Scientist: The target is the calcium-binding mitochondrial carrier protein SCaMC-2 from Pectinidae.

Target sequence: MGDLMSKKSSGWEGDDRYLQTEFSVMAKDHGGVLSTGQLTKLLMALGFGGDEALTEMLLKGMHKEREDTITLDEYVEALKSHEDVMVKTSKLRVIFGNFDDANEGRVSKSKIKTRLRVMDFEVDDNMLKAIEETDADKDGYVTYEEFLTKHLKNKGFIPK

Starting minibinder: QEEEDEEEEEEEEKKFKKKLKKLFKEYMKEEKKEKEKKKDDDDDDDDESSDILFILMIILSVFVVFYYKNRGLSMSELIDRAKKLLKQ

Modelled complex:
Amino acid sequence: MGDLMSKKSSGWEGDDRYLQTEFSVMAKDHGGVLSTGQLTKLLMALGFGGDEALTEMLLKGMHKEREDTITLDEYVEALKSHEDVMVKTSKLRVIFGNFDDANEGRVSKSKIKTRLRVMDFEVDDNMLKAIEETDADKDGYVTYEEFLTKHLKNKGFIPK
Amino acid sequence: QEEEDEEEEEEEEKKFKKKLKKLFKEYMKEEKKEKEKKKDDDDDDDDESSDILFILMIILSVFVVFYYKNRGLSMSELIDRAKKLLKQ
């Protein structure tokens, strides 16, 4: 019936793609790796309160010292191995995932607008502008990368 | 009797939607105030610092959970979760 087939057949591979996106957004300007301080910063940005004990536990599980760097694969494996960290950093994944029914890592702008209509929201020019500006490619979709980048930028976790 | 139950449920739903819309407006006002305080540093960054979509998706996610995914949570609990998410 299915076992590991769901991992191979899904277009987005579920949580792995979200995790990869999170790492990549933070590591983009640092050569594709994170320092231990940047890992802590990423975890804080994902809604985790900067618990040094939990960060230290992650580093131990990766067999990393404070001077080491963390790769994409190490980040993904570490979070998948530590359920409490996965849960504590899941807020943006859950928020975005509630709209990503096809599990493609993107949400149609029309779906967002439909949900606004069902809620009886009056859609003004500012809301439309915010939805449109997040879709940088103008393909009718907002990607998790675009959503996350805008949020991290607004919170000051990345500079641009 | 069934009509009374449906009317009461519809009234509670209307109140819930109103609370969510009010919460959205409250946080949009706070976002604008914080933006105006930073305006002295960099005027042209208004659009980049705005997080209207983030606030919208939190509010809509609470609504989606209520109607489509997890109806075990009360409206009061869902409002509290939205507030916690918005304060981050």

All structures and outcomes here are computational predictions from modelled interfaces, not measurements.

What does D to E at binder position 47 do?

Colleague: The variant ranks about the same, so the parent stays. D47, in the binder's second helix, lies near the target's similarly charged E133. E47 only grazes that residue and keeps the negative charge, which may be why little changes.

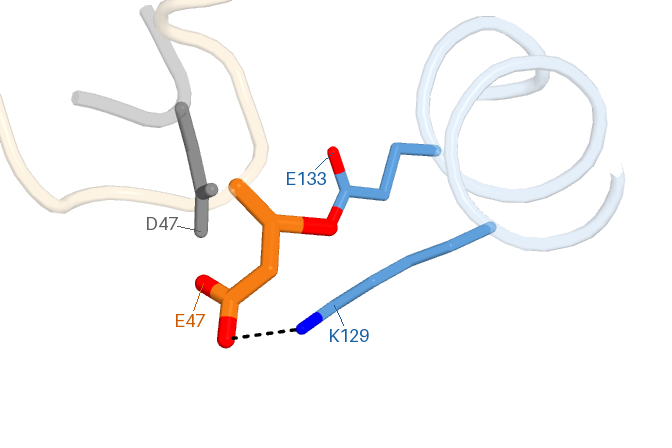
D to E at position 47 near target K129 and E133, with the old side chain gray, the new one orange and target residues blue. These views use one predicted model apiece and draw its polar contacts as dashes; the description keeps to bonds found in a majority of the models.

Scientist: And K to L at position 69?

Colleague: That is predicted to impair binding and is dropped. K69, late in the second helix, rests against the target's N98. Leucine may suit this polar neighbor less well, but the variant has no reliable pose to confirm it.

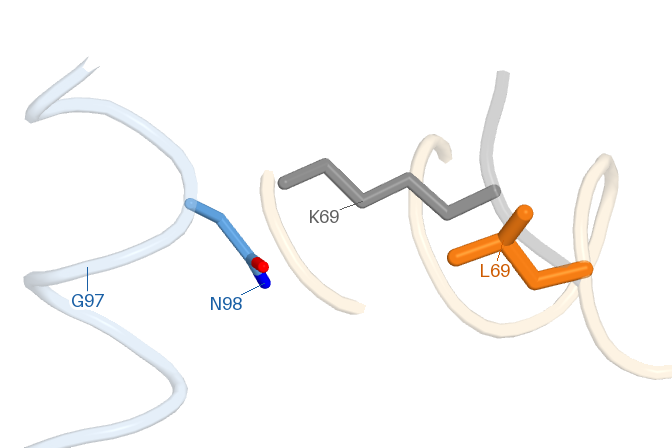
K to L at position 69, with target G97 and N98.

Scientist: What about E to P at position 31, F to S at 54 and L to A at 60 together?

Colleague: The variant ranks far worse. In the parent's second helix, F54 packs against target L92, F147 and H151, and L60 against F99, R115, L116 and M119. E31, in the first helix, just brushes target N154. Smaller side chains would give up hydrophobic contact, and proline can disrupt a helix, but the new pose is uncertain and the effects cannot be separated.

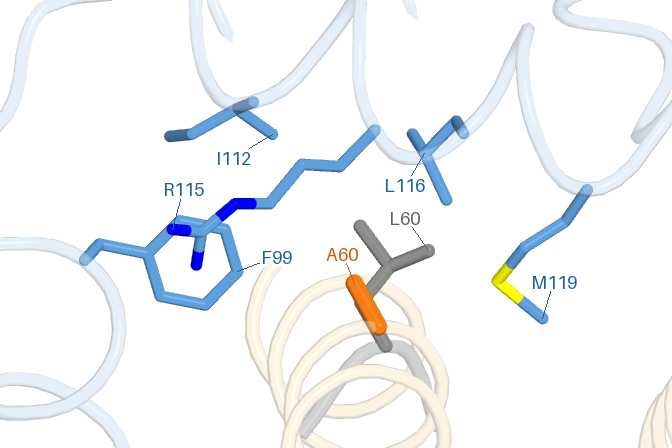
L to A at position 60, with target F99, I112, R115, L116 and M119.

Scientist: Suppose the only replacement is F to R at position 54.

Colleague: It is computed to be strongly unfavorable. No dependable pose emerges, but the likely cost is putting a charge where a ring lay against target L92, F147 and H151. Serine would also remove that nonpolar surface.

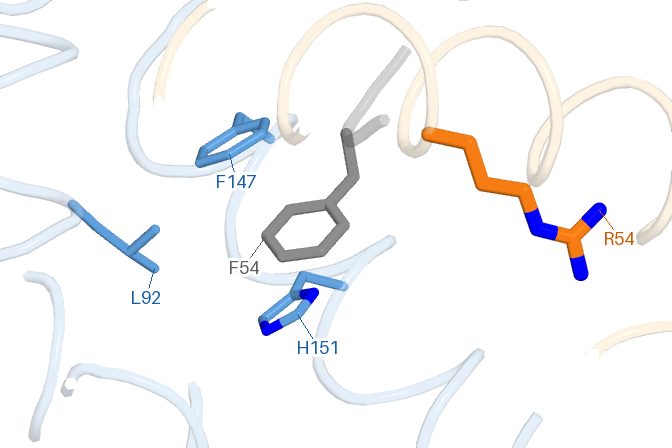
F to R at position 54, with target L92, F147 and H151.

Scientist: How do L to V at position 20, K to N at 69 and L to V at 85 fare?

Colleague: Together they rank worse. V20, in the first helix, still meets target M119, but N69 has no lasting contact to replace lysine's with N98. In the third helix, L85 packed on target K91, whereas V85 only skims it and M1. Binder I59 also loses target F121. The shorter side chains may simply reach less well.

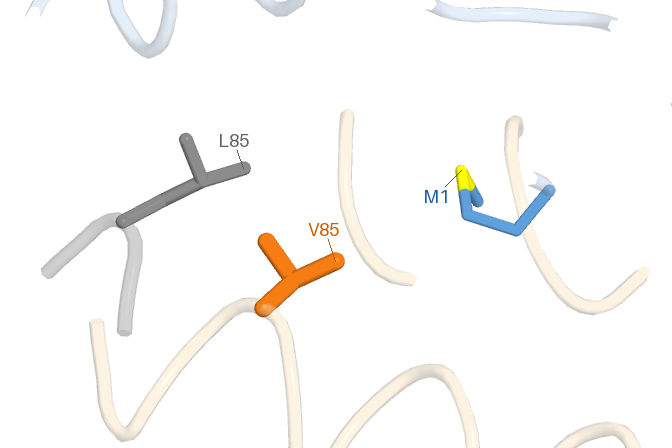
L to V at position 85 near target M1, with the old binder laid onto the new pose.

Scientist: What happens with L to I at position 60?

Colleague: This is predicted to improve binding, and the variant becomes the parent. I60 touches the same target residues as leucine: F99, R115, L116 and M119. Nearby, binder L56 gains contact with target L116. Isoleucine is equally large but branches closer to the backbone, so a better fit in this mostly hydrophobic site is a reasonable inference.

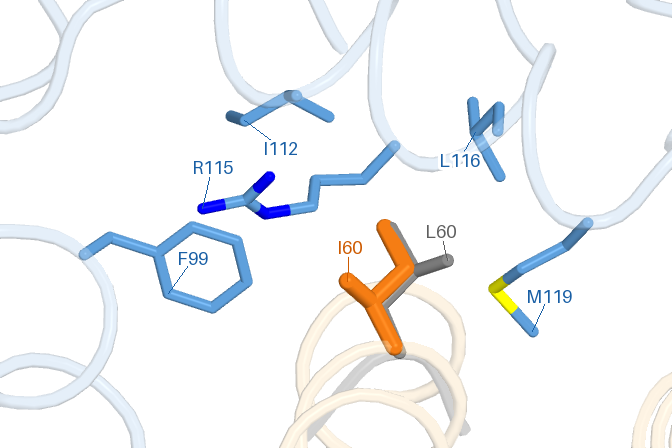
L to I at position 60, with target F99, I112, R115, L116 and M119.

Scientist: Now take S to L at position 49, S to A at 50 and L to F at 53.

Colleague: The combination ranks better, and all three second-helix replacements carry forward. L53 packed only on target T134, while F53 reaches I112, A130, I131, T134, V142 and F147. L49 trades serine's hydrogen bond to target E133 for packing on K129 and A130. A50 keeps target K150 and adds N154, which binder D51 stops packing against. The ring seems to fill a hydrophobic pocket, though the gain belongs to the set.

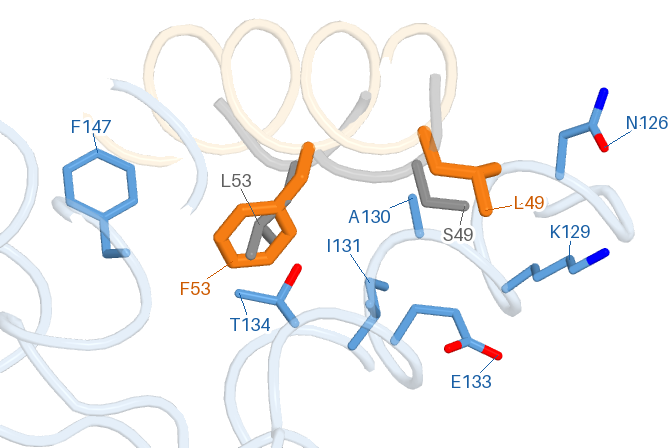
L to F at position 53 and S to L at 49, with target residues including K129, A130, I131, T134 and F147.

Scientist: What comes of L to I at position 20 with D to P at 44?

Colleague: The pair is computed to be unfavorable, so the parent stands. Residue 20 shifts from target M119 to F121, and P44 meets target N126 where aspartate had no stable partner. Binder L49 and L85 gain contacts, but K21, F63 and V65 lose packing on target D120, V118 and L4, respectively. Those losses, or proline's strain on the second helix, may outweigh the gains.

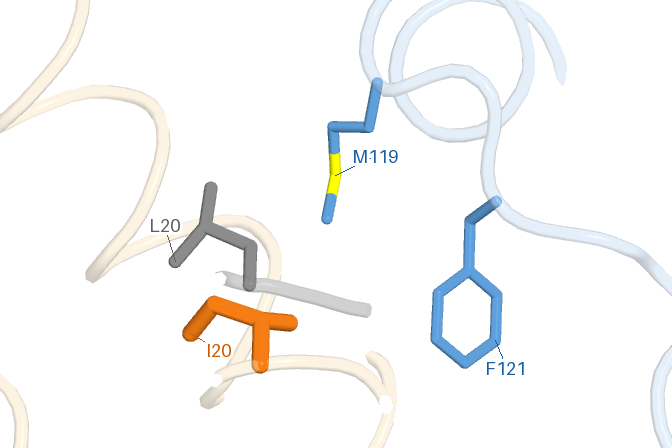
L to I at position 20, with target M119 and F121.

Scientist: And K to I at position 21, L to E at 49 and Q to R at 88?

Colleague: That variant ranks far below the parent. I21 retains target F121 but loses lysine's packing on D120 and hydrogen bond to its backbone. E49 gives up target K129 and A130 and brings a negative charge near E133. At the binder's end, residue 88 merely exchanges a glancing contact with target K91 for one with K155. Repulsion and the missing hydrogen bond are both plausible causes.

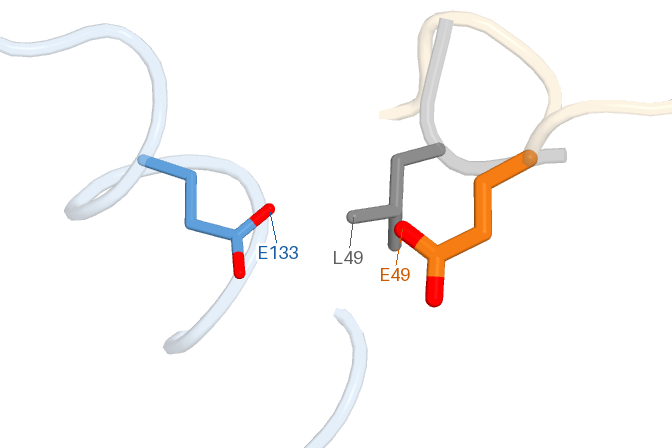
L to E at position 49 near target E133, with the old binder laid onto the new pose.

Scientist: How about D to Q at position 47, S to A at 61 and K to N at 69?

Colleague: Predicted binding is weaker. In this parent, D47 and K69 form salt bridges with target K160 and D101, and the neutral amides lose both. A61 packs on target N98, which serine barely reached, but that apparently does not compensate.

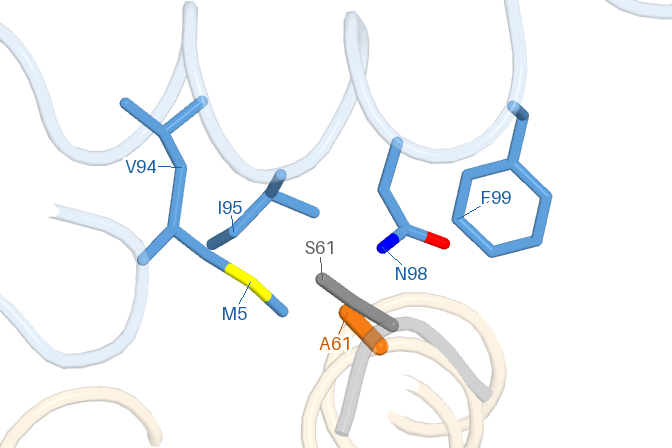
S to A at position 61, with target M5, V94, I95, N98 and F99.

Scientist: What does F to N at position 53 do alone?

Colleague: It is predicted to impair binding severely. The variant cannot be placed with confidence, but a small polar amide is a poor substitute for a ring among target I112, I131, V142 and F147. This supports position 53 as a hydrophobic anchor.

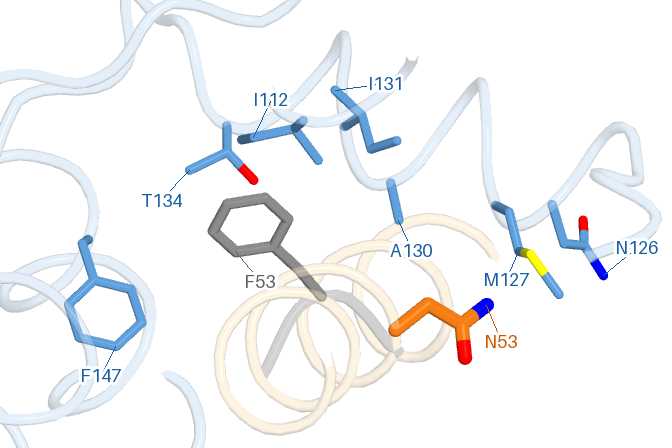
F to N at position 53, laid onto the parent's pose, with target residues including I112, I131, T134 and F147.

Scientist: What about L to M at position 20 with E to D at 48?

Colleague: They rank far worse. L20 packed on target M119, whereas M20 only brushes M119 and F121. D48 loses glutamate's faint contact with target N126. Binder V65 leaves target L4, and binder L49 gains E133. These modest shifts do not explain so large a drop.

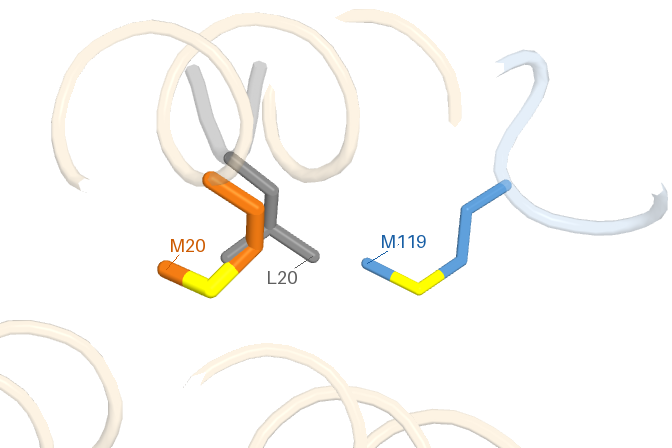
L to M at position 20, with target M119.

Scientist: And D to K at position 51 with L to H at 85?

Colleague: The computed effect is very unfavorable. K51 touches target N154 but lacks aspartate's hydrogen bond to it. H85 moves to target F48, giving up leucine's packing and backbone hydrogen bond with K91. Binder L20, A50 and I58 also lose packing, suggesting a disturbance across all three helices.

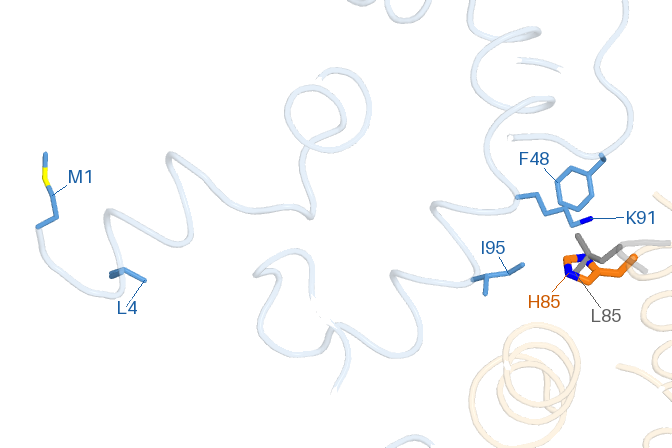
L to H at position 85, with target M1, L4, F48, K91 and I95.

Scientist: What follows from R to F at position 81 and K to Y at 84?

Colleague: This variant ranks better and becomes the parent. In the third helix, R81 formed a salt bridge with target D3, while F81 packs on M1, L4, M5 and V94. K84 had no steady partner, but Y84 lies against target M5 and K91 and makes a backbone hydrogen bond with K91, as binder L85 loses its own. L85 gains target I95. Covering this nonpolar patch probably outweighs the lost salt bridge, though neither ring is tested alone.

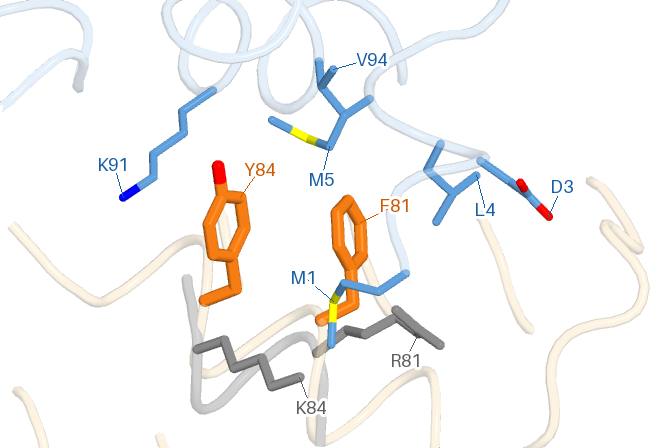
R to F at position 81 and K to Y at 84, with target M1, D3, L4, M5, K91 and V94.

Scientist: How about D to R at position 51, V to L at 64 and Y to F at 84?

Colleague: They are predicted to impair binding and are not kept. R51 preserves the hydrogen bond to target N154, and L64 keeps R115 while exchanging N98 for F99. F84 still packs on target K91 but loses M5 and the backbone hydrogen bond. Binder E31 also loses its salt bridge with target K155. Any of these losses could contribute.

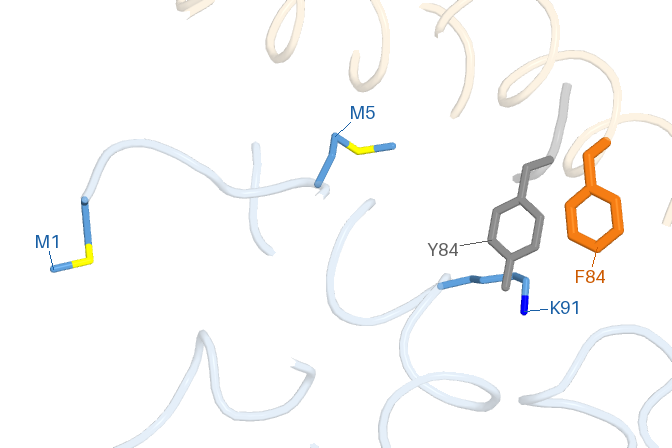
Y to F at position 84, with target M1, M5 and K91.

Scientist: Which design is best overall?

Colleague: The one carrying L49, A50, F53, I60, F81 and Y84. It ranks far above the start, and its predicted interface is confident.

Final sequence: QEEEDEEEEEEEEKKFKKKLKKLFKEYMKEEKKEKEKKKDDDDDDDDELADIFFILMIIISVFVVFYYKNRGLSMSELIDFAKYLLKQ

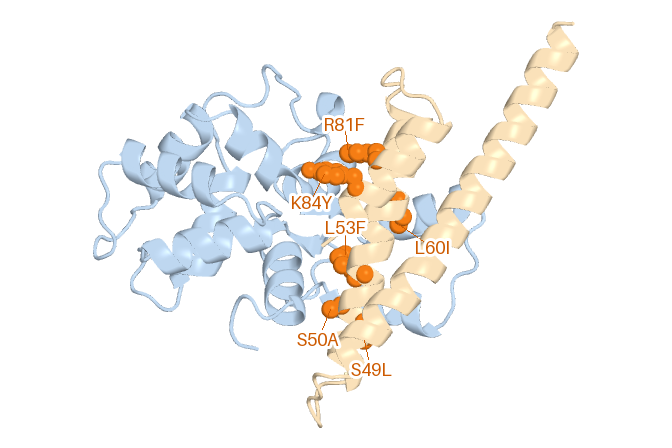
The final complex, with the target pale blue, the binder pale orange and side chains that differ from the start as orange spheres.

Scientist: So what does this target want from a binder?

Colleague: The predictions favor a hydrophobic face on the second helix. Single replacements support phenylalanine at 53 and 54, both touching target F147, and isoleucine at 60, against F99 and L116. Combined replacements favor L49 and A50, plus aromatic F81 and Y84 against the target's N-terminal residues, V94 and K91.

Around that core, the predictions favor keeping K69 near target N98 and D101. Less certainly, they favor L20 on target M119, K21 by D120, an acid at 47 near K160, D51 by N154 and L85 by K91. The clearest thing to avoid is a polar or charged side chain at 53 or 54. A negative charge at 49, a positive one at 51 and prolines within the helices are also suspect, though they appear only alongside other replacements.